Interviewer: The target is a DUF6848 domain-containing protein from Thermus: MEREKPFYTFTHGETTFAFRRPDITQVDRFTSRMARVPLSAALDFTRELALDQEAWARATAEKPGLALTAANGILEALGFQAG

The starting binder is a nanobody, numbered sequentially along its chain: QVQLQESGGGLVQAGGSLRLSCTTSGFTRGINFISWFRQAPGEEREFVGEIFVMVGYTRYADSVKGRFTISRDNAKNTFYLQMNSLKTEDTAVYYCARLSFDYNSDGLTARFDPWGQGTQVTVSS

Predicted complex (target, then binder):
């Protein structure tokens, strides 16, 4: 079975979610929306990057805050830092 | 506990420039913005601009766009508001504040906490 190689992985409970590397346009769209619509921005960003989109959609439907956690992790993996 | 302090306010002639500083004691992990607001006497606090700390994205109120620029000194915990082409209507107390997000089982909470104590900018004609 051939699978796309993940850029970032995140484990919640017993499930590991995997995400593609975002391009510059995806990062720009996310960051520009974050102050106004933070949950929607994080959901849109992480849902388009998830390798298993259906599993991620189910997880974030039940616990939307996971999208904020994953979005932060993806940005950290790109080399961004708050400090 | 994060603390913010503004500095750099003063008296300046219209058309002049001034640079404000917002110094932070640090950040909590996660998503943070540093936002600038201003308040003239008898008016409500007005958004000026902000920076998404992690990535450096900035945006500005229309009234200051093209004249004000937010930047960060990565060697220090300091954010700057560079104000150029100042007008008398820019006279106000300027505040910096941290916007952060907390999500729990009941929903998303966004809050400006902390606020700095403010620095006075007076633009004379």
């Amino acid at each position: 079975m051939e699978r796309e190689k993940p850029f970032y992985t995140f484990t919640h409970g017993e499930t590991t979610f995997a995400f593609r590397r975002p391009d510059i346009t995806q990062v720009d769209r996310f960051t520009s929306r974050m102050a106004r619509v933070p949950l929607s921005a994080a959901l849109d960003f992480t849902r388009e990057l998830a390798l298993d989109q259906e599993a991620w959609a189910r997880a974030t439907a039940e616990k939307p805050g996971l999208a904020l956690t994953a979005a932060n992790g993806i940005l950290e993996a790109l080399g961004f830092q708050a400090g | 506990q994060v603390q913010l302090q503004e500095s750099g306010g003063g008296l300046v002639q219209a058309g002049g420039s001034l640079r404000l500083s917002c110094t932070t004691s640090g950040f909590t992990r996660g998503i943070n913005f540093i936002s600038w607001f201003r308040q003239a006497p008898g008016e409500e606090r007005e958004f000026v601009g902000e920076i998404f700390v992690m990535v450096g994205y900035t945006r500005y109120a229309d009234s200051v766009k093209g004249r004000f620029t937010i930047s960060r000194d990565n060697a220090k915990n300091t954010f700057y508001l560079q104000m150029n082409s100042l007008k008398t209507e820019d006279t106000a107390v300027y505040y910096c504040a941290r916007l952060s997000f907390d999500y729990n089982s009941d929903g998303l909470t966004a809050r400006f906490d902390p606020w700095g104590q403010g620095t006075q900018v007076t633009v004379s004609s």

Designer: Every structure and outcome here is computed, and none has been confirmed by experiment.

Interviewer: Does changing binder Phe27 to Ser and Phe52 to Ser compromise binding relative to the start?

Designer: Yes, predicted binding is weaker, so the start remains the parent sequence. Phe27 in CDR1 only grazes target Ala82, whereas Phe52 in CDR2 rests against target Phe30, Thr31 and Met34. Losing that second ring is plausibly the greater cost, but the mutations come together, and the variant cannot be placed reliably on the target.

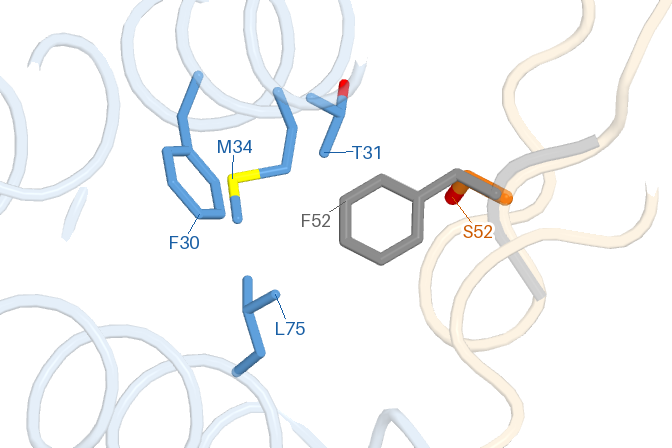
Phe52 to Ser, laid onto the parent's pose, with the old side chain gray, the new one orange, and target Phe30, Thr31, Met34 and Leu75 blue. The close-ups each come from a single predicted structure, whose polar contacts are dashed; the text goes by what most predictions agree on, which may be fewer bonds.

Interviewer: Is binding lower or higher after Tyr57 to Arg and Ser105 to Glu?

Designer: Higher in the prediction, and both carry forward. Arg57 in CDR2 lies against target Thr31 and Ser32, as tyrosine does, and its positive charge may suit the target's nearby Asp28. Position 105 in CDR3 makes no consistent contact either way. Elsewhere, binder Phe27 reaches target Gly83, while binder Val53 and Arg72 release target Ala82. Neither mutation can be credited alone.

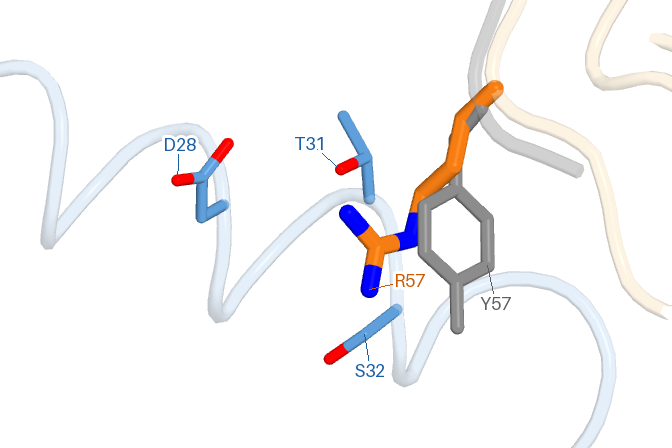
Tyr57 to Arg, with target Asp28, Thr31 and Ser32.

Interviewer: Hypothetically, would Arg57 to Leu make this binder worse or better?

Designer: Worse, as modelled, so arginine stays. The variant has no dependable pose to inspect, but a purely nonpolar side chain probably fits poorly among target Asp28, Thr31 and Ser32.

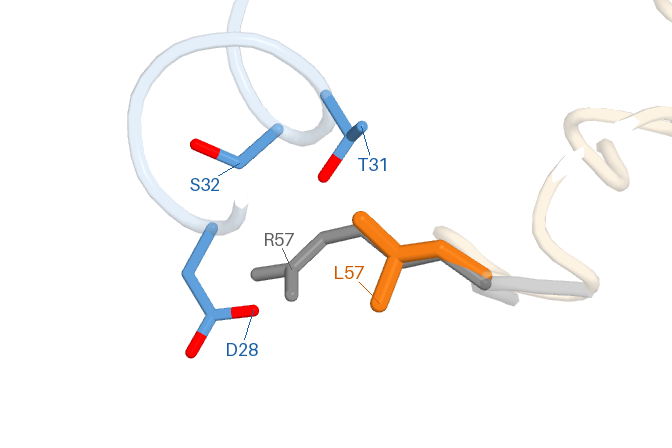
Arg57 to Leu, with target Asp28, Thr31 and Ser32.

Interviewer: Rate Asp106 to Tyr: helps, hurts, or neutral?

Designer: It helps predicted binding greatly and joins the parent sequence. This CDR3 aspartate has no lasting partner, while tyrosine leans on target Lys63, perhaps using its ring to cover the lysine's hydrocarbon stem. The loop's other contacts shift too, which may contribute: binder Glu105 meets target His12, and binder Tyr103 trades target Pro64 and Gly65 for Thr69. The gain comes despite binder Arg59 approaching the like-charged target Arg36.

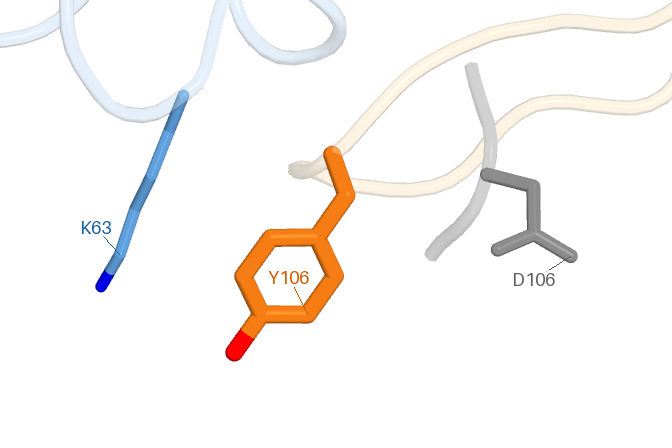
Asp106 to Tyr beside target Lys63, with the old binder laid onto the new pose.

Interviewer: What does Arg29 to Met do to affinity?

Designer: It leaves predicted affinity about the same, and arginine is kept. This CDR1 residue touches target Ala82, which methionine only brushes, so that contact seems to contribute little.

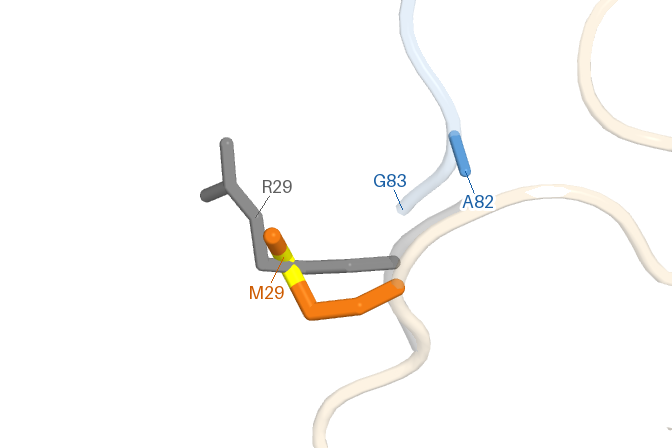
Arg29 to Met, with target Ala82 and Gly83.

Interviewer: Is the Phe101 to His variant worse at binding than the parent sequence?

Designer: Yes, it is predicted to be worse and is dropped. Phe101 in CDR3 spans target Met34 and Pro38, but histidine keeps only Pro38. Its more polar ring probably suits this hydrophobic patch less well. CDR1 also loses contacts with target Asn72 and Ala82, and a backbone hydrogen bond to target Gly83.

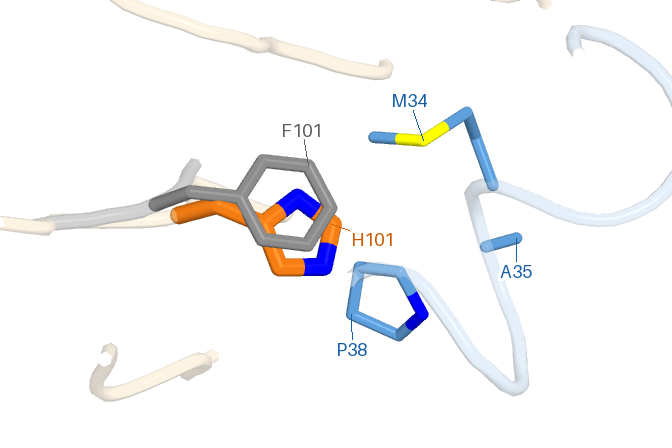
Phe101 to His, with target Met34, Ala35 and Pro38.

Interviewer: In the next round, does Ile31 to Phe compromise binding?

Designer: No, it's a predicted improvement and enters the parent sequence. This CDR1 isoleucine touches target Phe30, Met34 and Asn72. Phenylalanine keeps those and adds target Leu68 and Ala71. The larger ring appears to fill the space between these helical residues better, although binder Thr28 loses its backbone hydrogen bond to target Gly83.

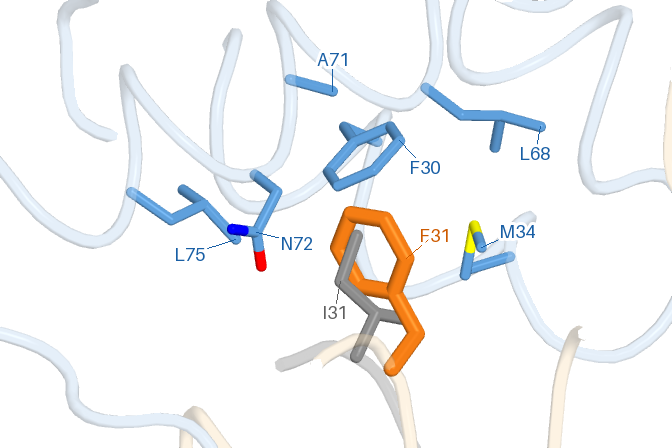
Ile31 to Phe, with target Phe30, Met34, Leu68, Ala71 and Asn72.

Interviewer: Is binding lower or higher after Phe52 to Asn and Leu99 to Met?

Designer: Much lower in the prediction, so neither is kept. Phe52 covers target Thr31 and Met34, whereas the small, polar asparagine scarcely reaches Met34. In CDR3, either residue at 99 contacts target Ala35. That points toward the missing ring, though other contacts shift and this round doesn't separate the mutations.

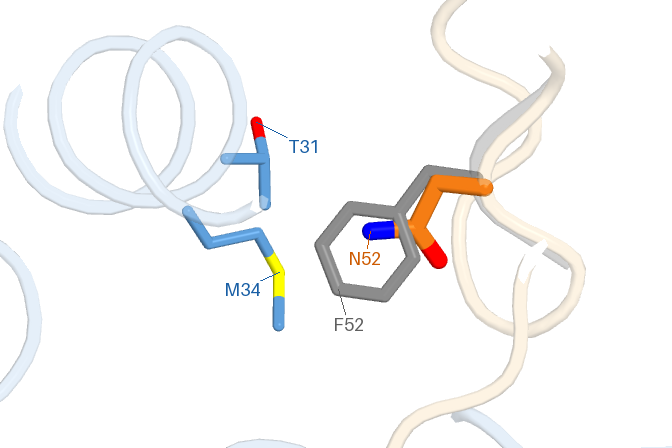
Phe52 to Asn, with target Thr31 and Met34.

Interviewer: Would Phe31 to Ser make the binder worse or better?

Designer: Far worse, as modelled, so phenylalanine stays. Serine hydrogen-bonds to target Asn72 but gives up the ring's contacts with target Phe30, Met34, Leu68 and Ala71. Even further new hydrogen bonds from binder Tyr103 and Glu105 apparently cannot replace that hydrophobic packing.

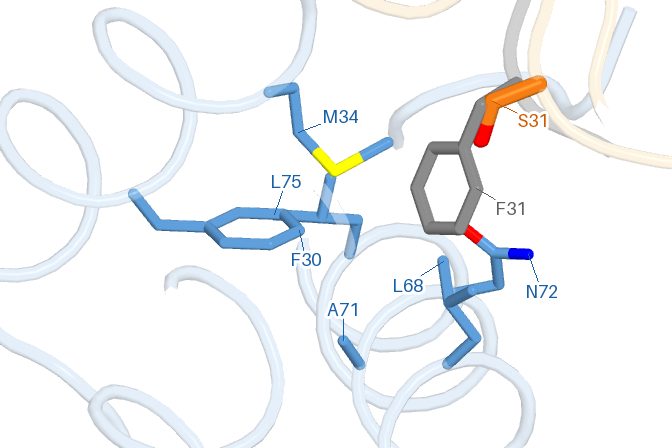
Phe31 to Ser, with target Phe30, Met34, Leu68, Ala71 and Asn72.

Interviewer: Does Tyr106 to Phe help, hurt, or come out neutral?

Designer: It is neutral for computed binding, and tyrosine remains. Both rings sit against target Lys63, which suggests that the ring does the work and the hydroxyl is dispensable.

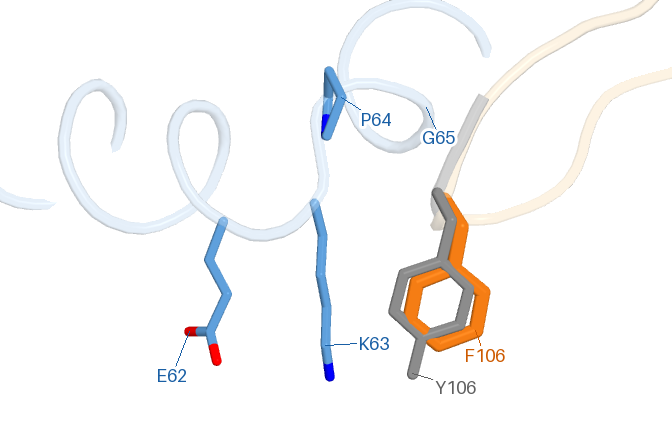
Tyr106 to Phe, with target Glu62, Lys63, Pro64 and Gly65.

Interviewer: What happens to affinity with Asn104 to Leu?

Designer: Predicted affinity falls, so asparagine stays. This CDR3 residue only skims target Gly65 and Leu66, and leucine skims just Gly65, which explains little. The effect may be indirect, through loop shape, since binder Leu99 loses target Ala35 and binder Leu108 loses target Leu39.

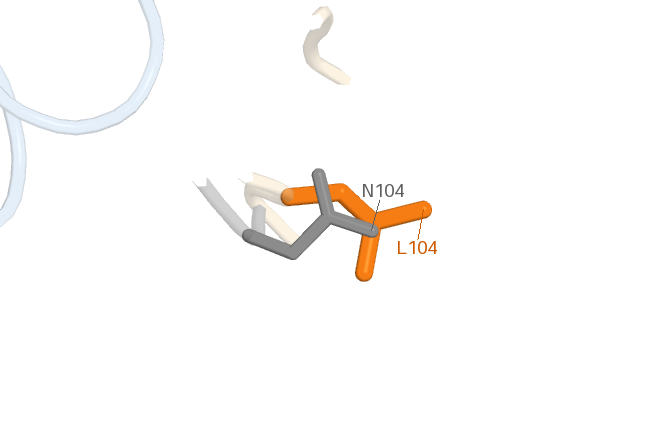
Asn104 to Leu, with no target residue close enough to be drawn.

Interviewer: Is the Leu108 to Phe variant worse at binding than the parent sequence?

Designer: No, they're comparable in the prediction, and leucine is retained. Either side chain at this CDR3 position nestles against target Pro38, Leu39 and Leu68. The patch seems to accept extra bulk without rewarding it, and binder Leu99 loses its contact with target Ala35.

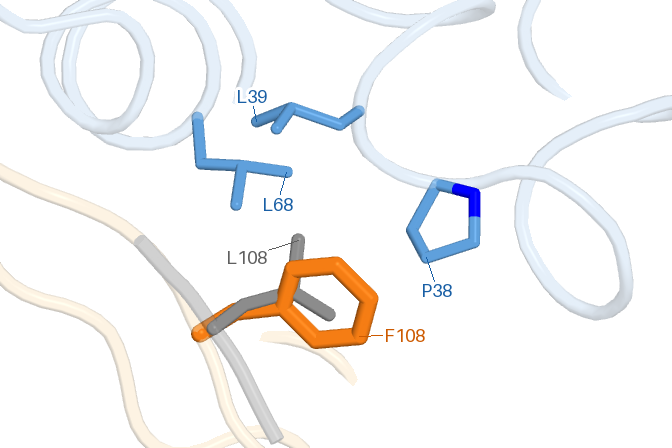
Leu108 to Phe, with target Pro38, Leu39 and Leu68.

Interviewer: Does Phe33 to Gly compromise binding?

Designer: Yes, predicted binding suffers severely, so the mutation is rejected. Phe33 in CDR1 lies over target Met34 and Ala35. Glycine removes that side chain and may also loosen the backbone, though the variant has no reliable pose to check this against.

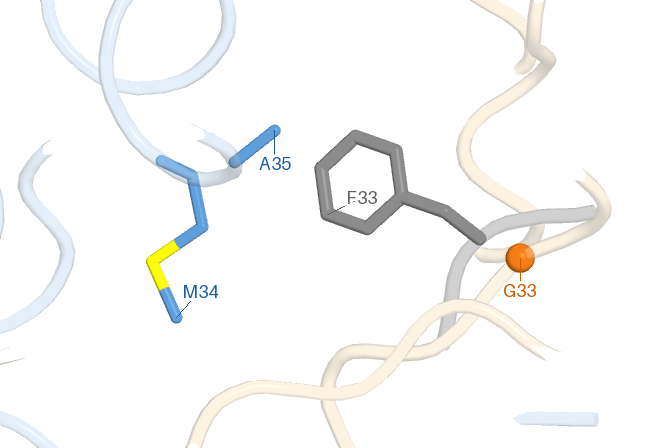
Phe33 to Gly, laid onto the parent's pose, with target Met34 and Ala35.

Interviewer: Is binding lower or higher after Glu105 to Asp?

Designer: Neither; it is predicted to be essentially the same, and glutamate stays. In the parent sequence, Glu105 now touches target His12, Lys63 and Leu66, with a salt bridge to Lys63 and a backbone hydrogen bond to target Gly65. The shorter aspartate keeps only the Lys63 packing and the backbone bond, so the salt bridge and extra reach appear to add little.

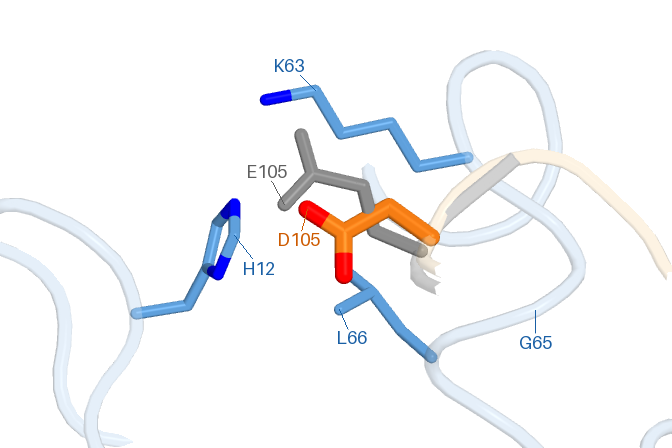
Glu105 to Asp, with target His12, Lys63, Gly65 and Leu66.

Interviewer: Hypothetically, would Phe101 to Ile make binding worse or better?

Designer: Better, by prediction, and it is carried forward. Isoleucine keeps both target Met34 and Pro38, and binder Glu105 gains a backbone hydrogen bond to target Leu66. Taken with the histidine result, this suggests the site prefers a nonpolar side chain, and a compact one may let CDR3 settle closer.

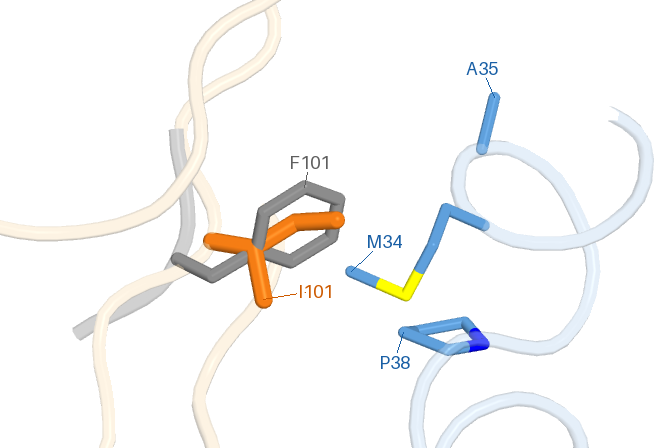
Phe101 to Ile, with target Met34, Ala35 and Pro38.

Interviewer: Rate Phe33 to Tyr: helps, hurts, or neutral?

Designer: It hurts predicted binding badly, so phenylalanine stays. Tyrosine preserves the contacts with target Met34 and Ala35 and even adds hydrogen bonds to the backbone of target Thr31 and Ala35, so the contacts don't explain the loss. Possibly the hydroxyl crowds the site or is costly to strip of water.

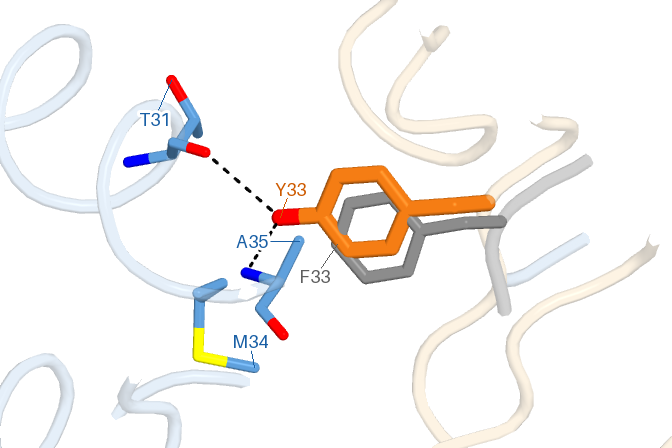
Phe33 to Tyr, with target Thr31, Met34 and Ala35.

Interviewer: Which design is best overall?

Designer: The one combining Ile31 to Phe, Tyr57 to Arg, Phe101 to Ile, Ser105 to Glu and Asp106 to Tyr. It is predicted to bind far better than the start, with a confidently modelled interface. Its sequence is: QVQLQESGGGLVQAGGSLRLSCTTSGFTRGFNFISWFRQAPGEEREFVGEIFVMVGRTRYADSVKGRFTISRDNAKNTFYLQMNSLKTEDTAVYYCARLSIDYNEYGLTARFDPWGQGTQVTVSS

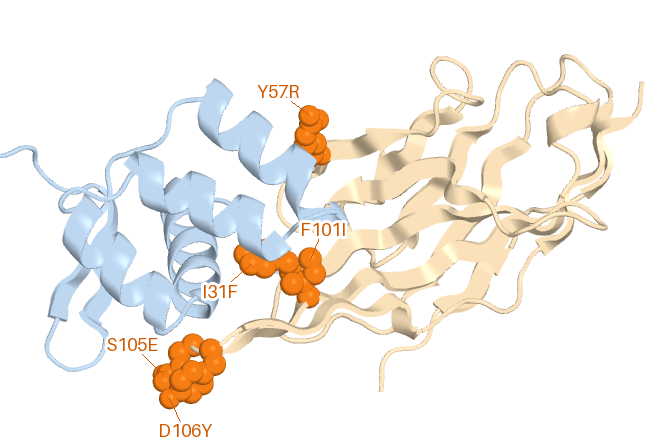
The final complex, with the target pale blue, the binder pale orange, and side chains that differ from the start as orange spheres.

Interviewer: What does this target want from a binder?

Designer: The predictions favor a hydrophobic cluster around target Met34, with phenylalanine at binder positions 31, 33 and probably 52, and isoleucine at 101. Beside it, leucine or phenylalanine at 108 covers target Pro38, Leu39 and Leu68. Binder Met54 and Val55 lie against target Phe80, though no round tests them.

They also favor an aromatic ring at 106 against target Lys63, and arginine at 57, which in the final model forms a salt bridge with target Asp28 and a hydrogen bond to target Thr31. Binder position 105 accepts either acidic residue, and 29 takes arginine or methionine.

They argue against small or polar residues in the hydrophobic cluster, leucine at 57 or 104, and even an added hydroxyl at 33. In these models, extra hydrogen bonds are no substitute for a close nonpolar fit.